Mutating a minibinder against the putative N-acetyltransferase YjcF

The target is the putative N-acetyltransferase YjcF, with this sequence: MEVIIGKSSDLIEKAHAIRYQVFTVEQNIPNDLDFDGLDGIATHVLVVENNQSIATARLNINSDGYSVMARVAVIEEYRGYGVASIVVKALIEYAQKQGVQLIEIHAHTYLRSFYERFGFVYIQEVEVVGEHQLIEMHYPVADITNL

The starting minibinder is: RELKEASYNNYGGLYMFRFSDGREAVMFLESKEEADDLLAAVKADDREEFLRLFEEAREENKKKYGI

Folding the sequences together gives this model.
Amino acid sequence: MEVIIGKSSDLIEKAHAIRYQVFTVEQNIPNDLDFDGLDGIATHVLVVENNQSIATARLNINSDGYSVMARVAVIEEYRGYGVASIVVKALIEYAQKQGVQLIEIHAHTYLRSFYERFGFVYIQEVEVVGEHQLIEMHYPVADITNL
Amino acid sequence: RELKEASYNNYGGLYMFRFSDGREAVMFLESKEEADDLLAAVKADDREEFLRLFEEAREENKKKYGI
């Protein structure tokens, strides 16, 4: 299992293929909601197993040390093993190396306990996407590393 | 191909099992107790129990989290 982090067009293209399958085909999220114009400037993670791209996520870092992790997706065949945990861990470590101060996510409510195990903290309910209530959670990178 | 020895490390509920022959397995587990049960099956050389526990954990994760 290989983890790749970067901004290359090839990596973005593979990330889009996973997101199309997971968000558009499986979850019926309109493609124009998935594509919000940030992919070209964001950092992407890709997980590869047996020459297959199996998982992705995105980290958009802005100039104030604030970041947003989004678009966490794992193809169905590879769900349940912990591949999403590999993705989240990789982006947290990357954010720490980049000097990011905070990571924000909007996650489905049923993922609250999953993200809490990494150290994300629940903040509030936010938008509804499709039939799913989303919640805002924060990983306080600076507070964990600021000793 | 014996399963008698393995160890794990844990990060955010992700348990990474490394076997004495160099093979690796990964699983998201709700508790350390589940990881210890998997290692107990390794120590007992009980491949069927290990695979049963491993697949049970995977199916629970898919049902609960979908990822």

All structures and outcomes here come from computational prediction rather than measurement, and real binding may differ.

The first mutant combines M27->L and F28->M, and it ranks far lower than the starting design. Both positions lie in the binder's third strand, where they form backbone hydrogen bonds with the target's Y81. M27 also rests against Y81, while the F28 ring lies against the target's F114 and R117. The mutant cannot be placed reliably on the target. A flexible methionine may be a poor substitute for a flat ring, but either mutation could be responsible.

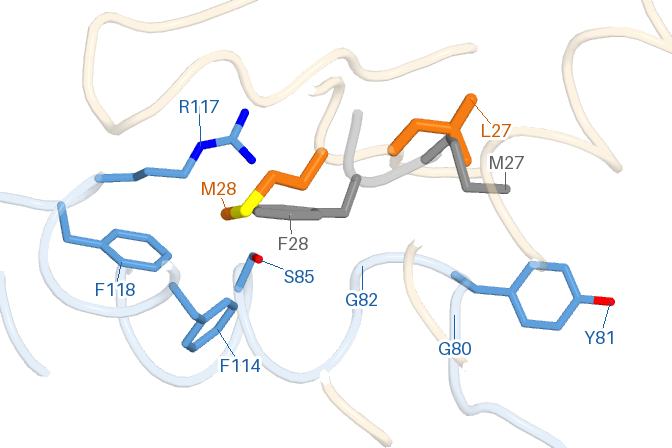
M27->L and F28->M near the target's Y81, F114 and R117, with old side chains in gray, new ones in orange and target residues in blue. Here and below, any dashes link polar atoms that lie close in one sampled model; a bond that most other predictions lack is treated as absent in the text.

Pairing F28->M with K64->E also greatly underperforms the starting design in silico, and the binding mode is again uncertain. K64, in the binder's second helix, only grazes the target's Y110 and S113. Since F28->M is common to both mutants, loss of the ring is the likelier cause, although the charge reversal may contribute.

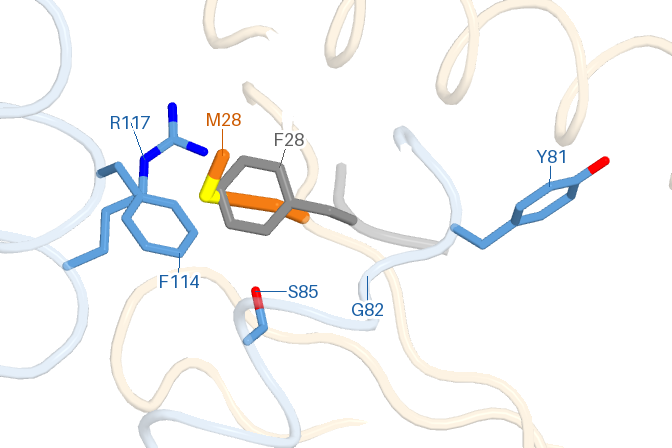
F28->M beside the target's Y81, F114 and R117.

With L29->F and R58->K, predicted affinity decreases. The binder's loop residue L29 hydrogen-bonds through its backbone to the target's R117. R58, in the second helix, lies against the target's G80 and Y81 and hydrogen-bonds to Y81 and to the backbone of E77 and R79. Lysine keeps the charge but lacks arginine's broad guanidinium group, which can reach several acceptors at once. That could explain why no dependable pose emerges, as could the added bulk at position 29.

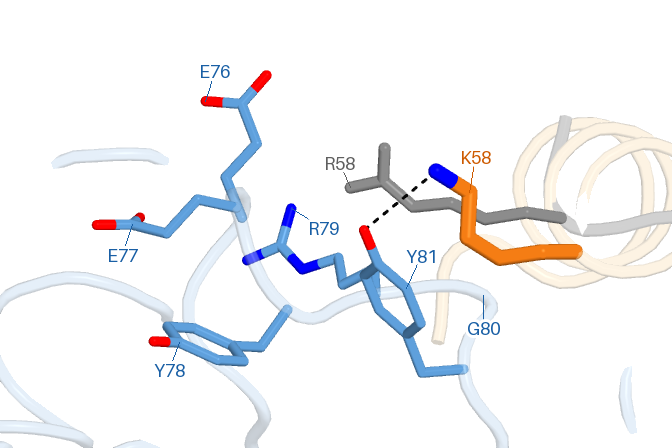
R58->K by the target's loop from E76 to Y81.

The mutant carrying G13->E and R58->F ranks lower than the starting design. G13, in the binder's second strand, has only a marginal contact with the target's R117. Phenylalanine at 58 could in principle stack on the target's Y81, but its side chain cannot donate hydrogen bonds to the loop. The complex is too uncertain to separate that loss from the effect of replacing glycine.

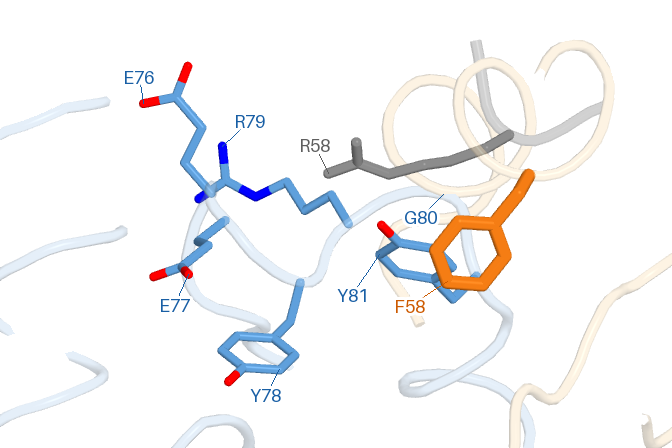
R58->F, laid onto the earlier design's pose, with the target's E77, R79, G80 and Y81.

Next come V26->M and R47->M, which together outperform the starting design in silico. In the binder's third strand, V26 hardly reaches the target's Y81. The longer methionine settles against Y81, G82, V83 and I86, a largely nonpolar patch that suits a pliable hydrophobic side chain. Position 47, in the second helix, has no persistent target contact before or after, so better filling at 26 is the more plausible explanation. This mutant becomes the current lead.

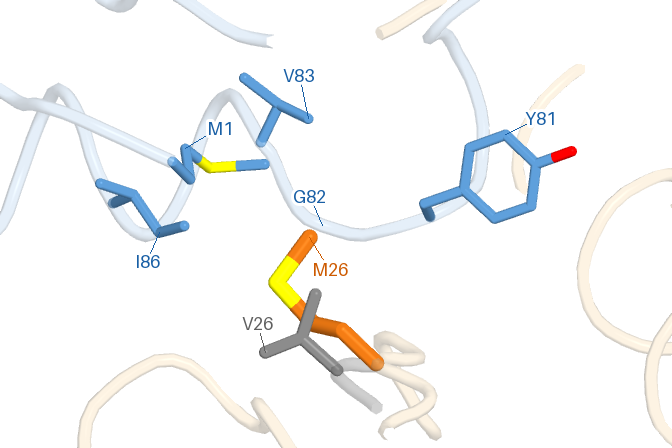
V26->M among the target's M1, Y81, G82, V83 and I86.

Adding Y11->E and G12->T, both in a binder loop, increases predicted affinity. Y11 lay against the target's K89 and F118, whereas glutamate forms a salt bridge with K89. G12 only skimmed the surface, but threonine contacts K89 and F118 and makes a backbone hydrogen bond to the target's S85. Elsewhere, the binder's Y8 gains a hydrogen bond to the target's R117, and M27 loses its backbone bond with Y81. Charge pairing and a closer loop fit may both help, and both mutations join the current lead.

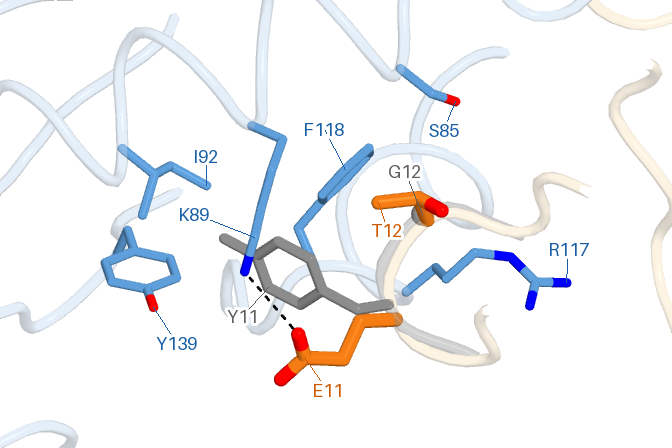
Y11->E and G12->T near the target's S85, K89, R117 and F118.

A mutant with R58->H and I67->A falls far below the current lead in the ranking and has no trustworthy pose. In the current lead, R58 also reaches the backbone of the target's E76, a span histidine is probably too short to cover. I67, the binder's last residue, shares a backbone hydrogen bond with the target's G80 and nestles against A84, L111 and F114. Alanine would leave much of that hydrophobic surface uncovered, so both mutations could be costly.

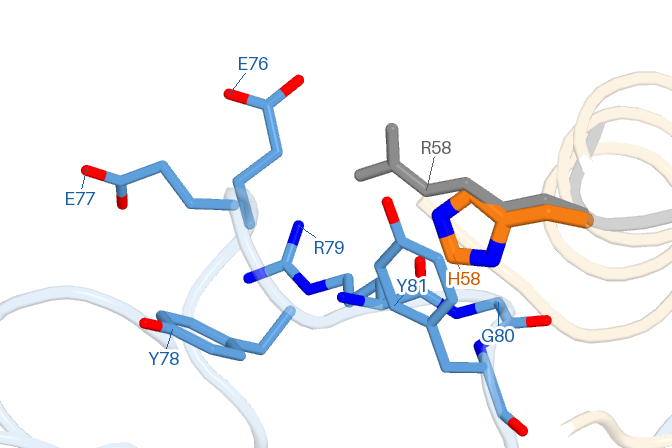
R58->H, laid onto the earlier design's pose, alongside the target's E76 to Y81.

Predicted affinity drops sharply with E11->K and R58->M. Lysine at binder position 11 would replace the salt bridge to the target's K89 with a meeting of like charges. Methionine at 58 offers length but none of arginine's hydrogen-bond donors for the target's loop. Both explanations rest on the old contacts, since the mutant's placement is unresolved.

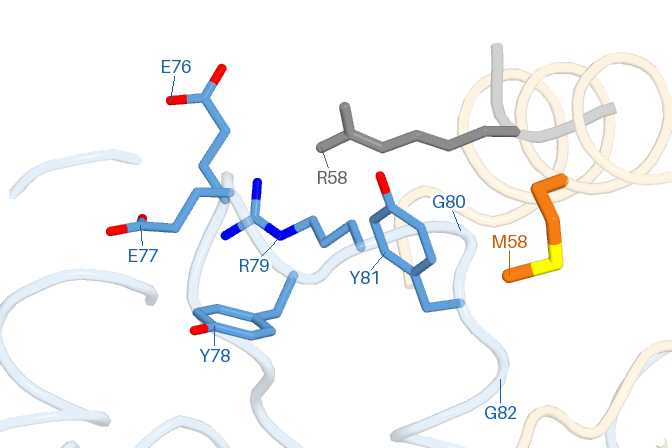
R58->M next to the target's E76, E77, R79, G80 and Y81.

T12->Y together with Y65->I underperforms the current lead in silico by a wide margin, with no clear binding mode. The binder's compact T12 sits close to the target's S85, K89 and F118, where tyrosine may not fit. Y65, in the second helix, covers the target's L111 and F114 and hydrogen-bonds to S113. Isoleucine remains hydrophobic but gives up both the ring and the hydroxyl.

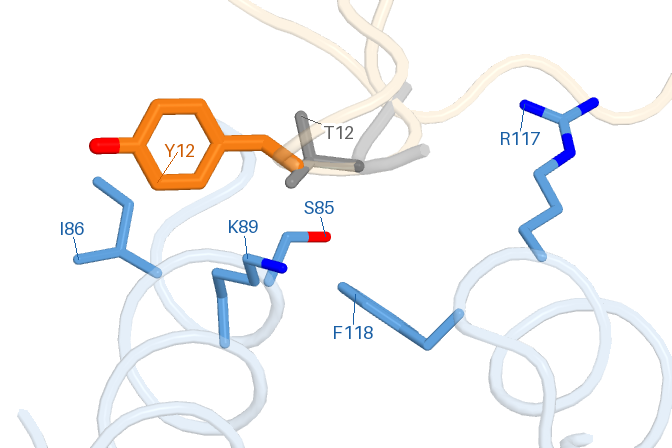
T12->Y near the target's S85, K89 and F118.

The combination of L14->I and D45->N ranks higher than the current lead. In the binder's second strand, leucine touched the target's G82 and S85, while isoleucine contacts S85 and I86. Its branched shape generally suits strands and may fit better against I86. The binder's T12 loses contact with the target's F118, and loop position 45 stays clear of the target, so the contacts only partly explain the gain. Both mutations are carried into the current lead.

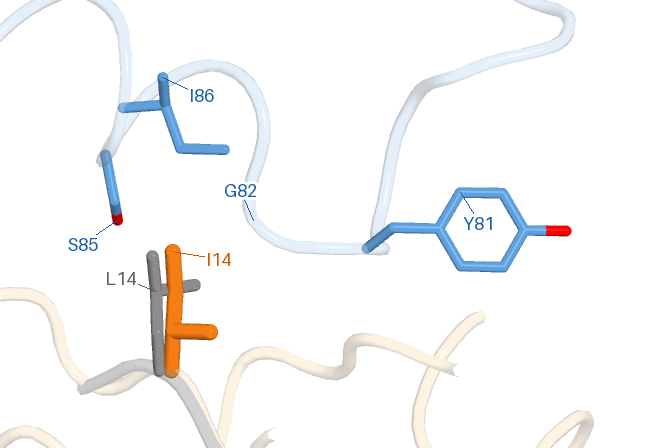
L14->I with the target's G82, S85 and I86.

Introducing A25->P and L29->V causes a large decrease in predicted affinity and leaves the pose in doubt. The binder's A25 makes no lasting target contact, and L29 now only brushes the target's R117, so lost contacts explain little. Proline lacks a backbone NH and could disrupt the third strand, which carries M26 and F28. Valine might also distort the loop that follows.

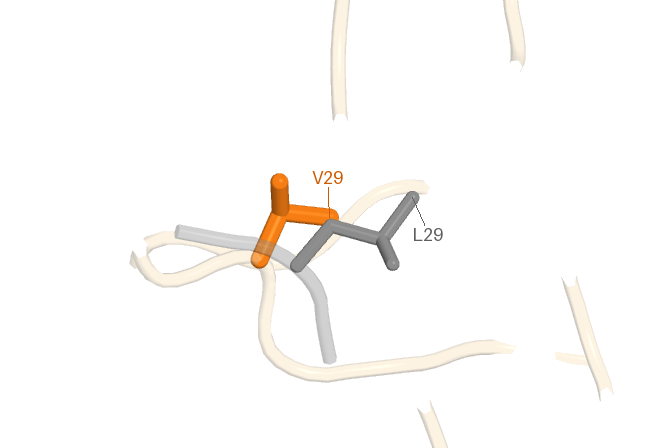
L29->V, with no target residue close enough to be drawn.

When L29->V is paired with N10->E, the mutant ranks much lower than the current lead. The binder's loop residue N10 makes a backbone hydrogen bond to the target's R117, which glutamate could in principle keep. Even so, no reliable complex is predicted. The recurrence of L29->V suggests that leucine may help shape the binder despite its minimal contact.

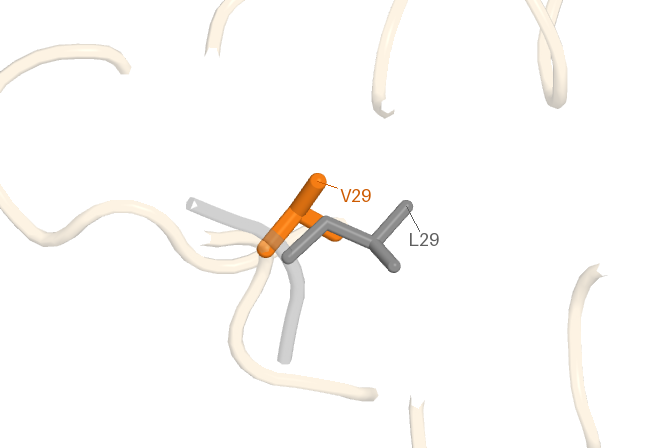
The binder around L29->V, with no target residue within drawing range.

N10->E with E34->D performs about the same in silico as the current lead, which stays in place. Glutamate at 10 preserves the backbone bond to the target's R117, and position 34, in the binder's first helix, has no regular target contact in either form. Glutamate therefore seems tolerated at 10, pointing to L29->V as the main problem in the previous mutant.

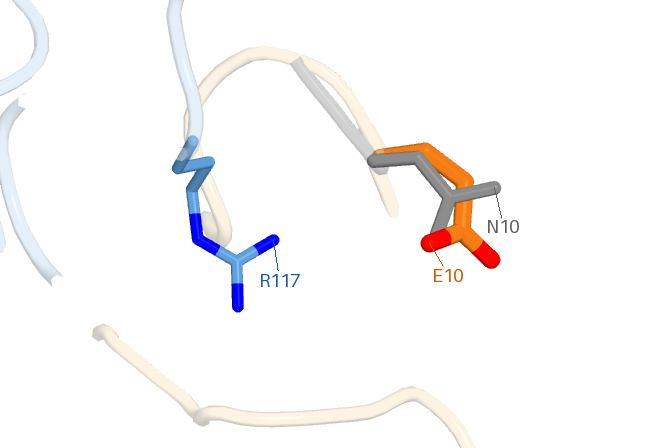
N10->E beside the target's R117.

For I14->T and M26->R, predicted affinity decreases steeply. These binder strand residues both contact the target's I86, with I14 also against S85 and M26 against Y81, G82 and V83. Threonine shrinks the hydrophobic surface, and arginine would push a charge into it. Either could account for the lack of a credible pose.

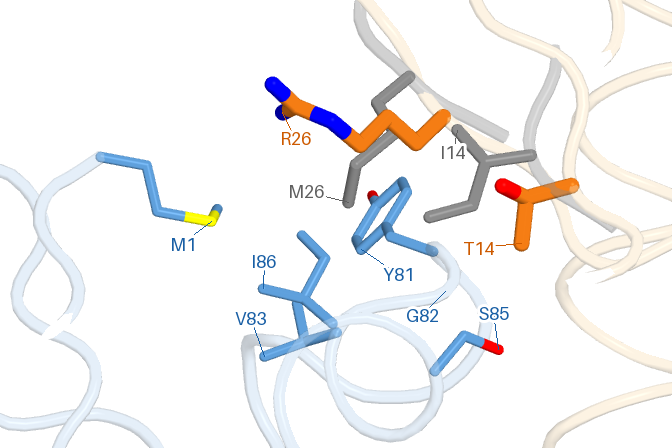
I14->T and M26->R facing the target's Y81, V83, S85 and I86.

The mutant with N10->D and M27->A strongly underperforms the current lead in silico. Aspartate at 10 loses the backbone bond to the target's R117, and alanine at 27 scarcely reaches Y81, which methionine lay against. The binder also loses F28's backbone bond with Y81, E30's salt bridge with R117 and R58's bond to the backbone of E76, although T12 regains contact with F118. Such scattered changes suggest that the whole interface shifts.

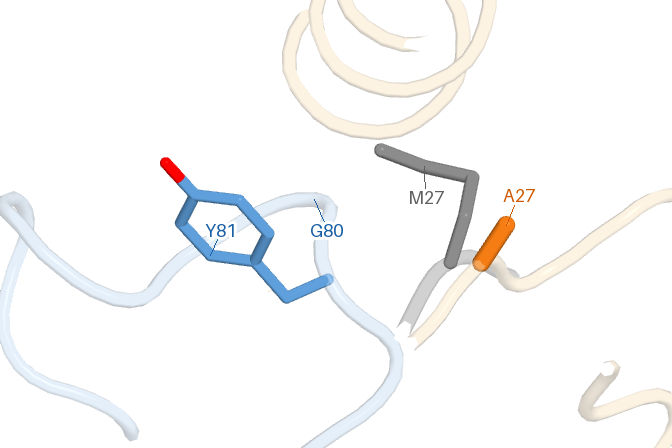
M27->A near the target's G80 and Y81.

E11->D and G13->K together rank far beneath the current lead. Aspartate at 11 keeps the salt bridge to the target's K89, and lysine at 13 now rests against R117. The binder's I14 and M26 gain contacts with the target's G82 and M1, respectively, but Y8 and N10 lose their hydrogen bonds to R117. A positive side chain beside that arginine, or the shorter acid at 11, may displace the binder's loop. Added contacts do not necessarily improve a design.

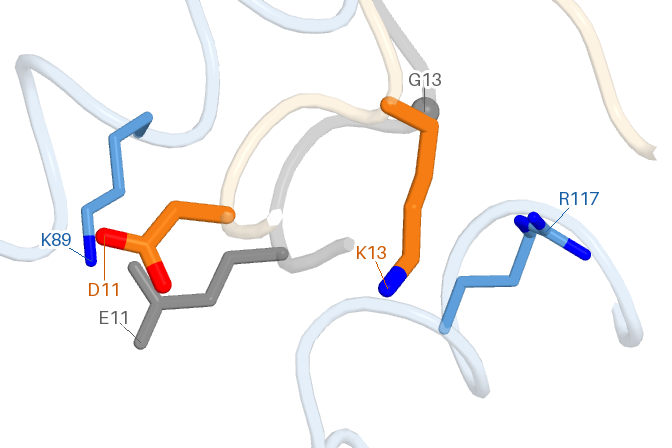
E11->D and G13->K with the target's K89 and R117.

With E11->Y and T12->G, which restore the starting residues, predicted affinity falls substantially. Tyrosine touches the target's K89 without a salt bridge, and glycine loses both the backbone bond to S85 and the contact with K89. The binder's Y8 and N10 release the target's R117, while L29 regains a backbone bond to it. This reversal supports the value of E11 and T12 as a pair, without showing which matters more.

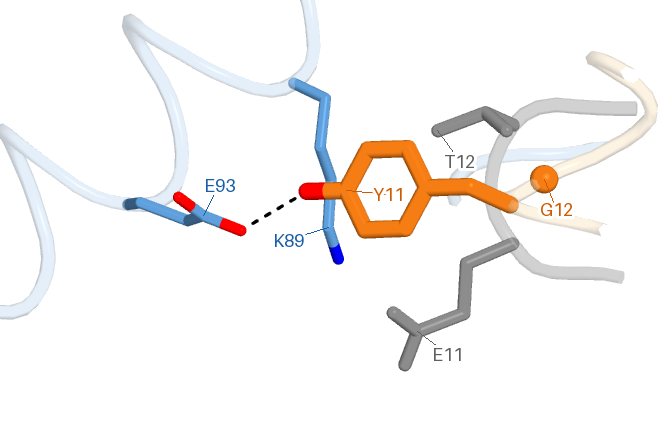
E11->Y and T12->G near the target's K89 and E93, with the old binder laid onto the new pose.

Combining F54->L and R58->Y gives a much lower rank and no well-defined complex. Both residues sit in the binder's second helix and lie against the target's Y81. Leucine removes an aromatic partner for that ring, and a tyrosine hydroxyl is unlikely to replace arginine's bonds to the backbone of the target's E76, E77 and R79.

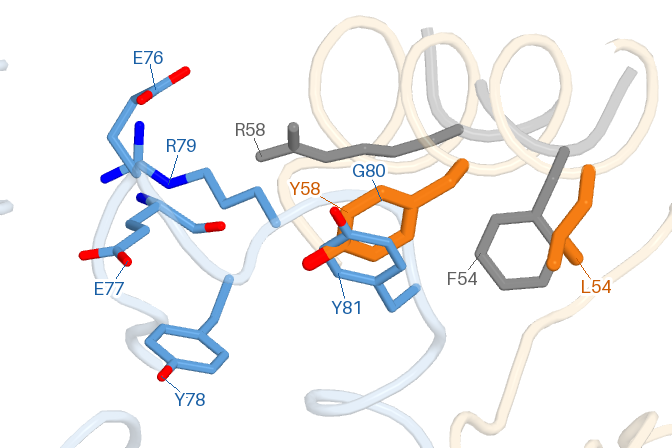
R58->Y and F54->L, laid onto the earlier design's pose, by the target's E76 to Y81.

The pairing of N10->D and Y65->V heavily underperforms the current lead in silico, and its pose is uncertain. Aspartate may again disturb the binder's backbone bond to the target's R117. Valine at 65 would cover less of the target's L111 and F114, offers no hydroxyl for S113 and is poorly suited to a helix.

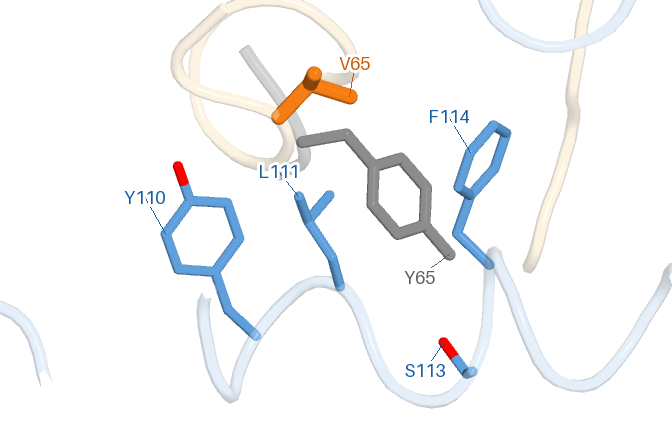
Y65->V near the target's Y110, L111, S113 and F114.

The best design overall is the current lead, carrying Y11->E, G12->T, L14->I, V26->M, D45->N and R47->M. It ranks far higher than the starting design and has a confidently predicted interface. Its sequence is: RELKEASYNNETGIYMFRFSDGREAMMFLESKEEADDLLAAVKANDMEEFLRLFEEAREENKKKYGI

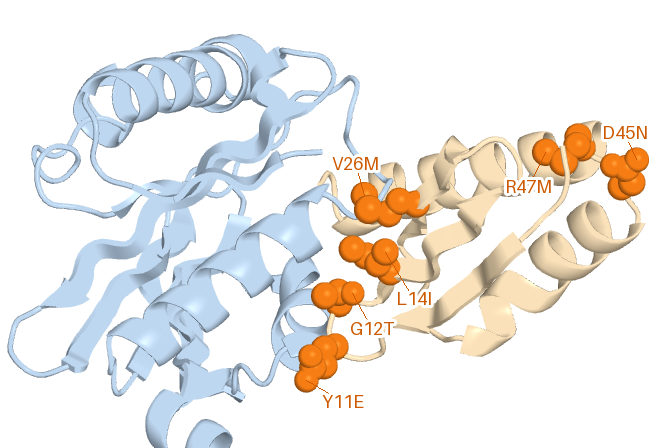
The whole final complex, with the target in pale blue, the binder in pale orange and side chains that differ from the start as orange spheres.

For this target, the predictions favor a binder that surrounds Y81 and grips the loop leading up to it. The binder's M26, M27 and F54 supply nonpolar side chains around Y81, F28 pairs with its backbone, and arginine at 58 bonds to the backbone of E76, E77 and R79. Nearby, the binder's N61 hydrogen-bonds to the target's G80, and K62 forms a salt bridge with E76. The target's I86 is best met by hydrophobic residues at binder positions 14 and 26, and its F114 by rings at 28 and 65 and isoleucine at 67. The target's positive residues suit acidic and polar partners: E11 with a compact T12 at K89, and Y8, E30 and the backbone of position 10 at R117.

The predictions disfavor replacing the binder's R58, removing the rings at 28, 54 or 65, trimming M27 or I67, and putting polar or charged residues at 14 and 26. They also argue against lysine at 11 or 13, aspartate at 10, tyrosine at 12, proline at 25 and valine at 29. Because every mutant carries two mutations, these preferences are inferences, firmest where the same position fares similarly with different partners.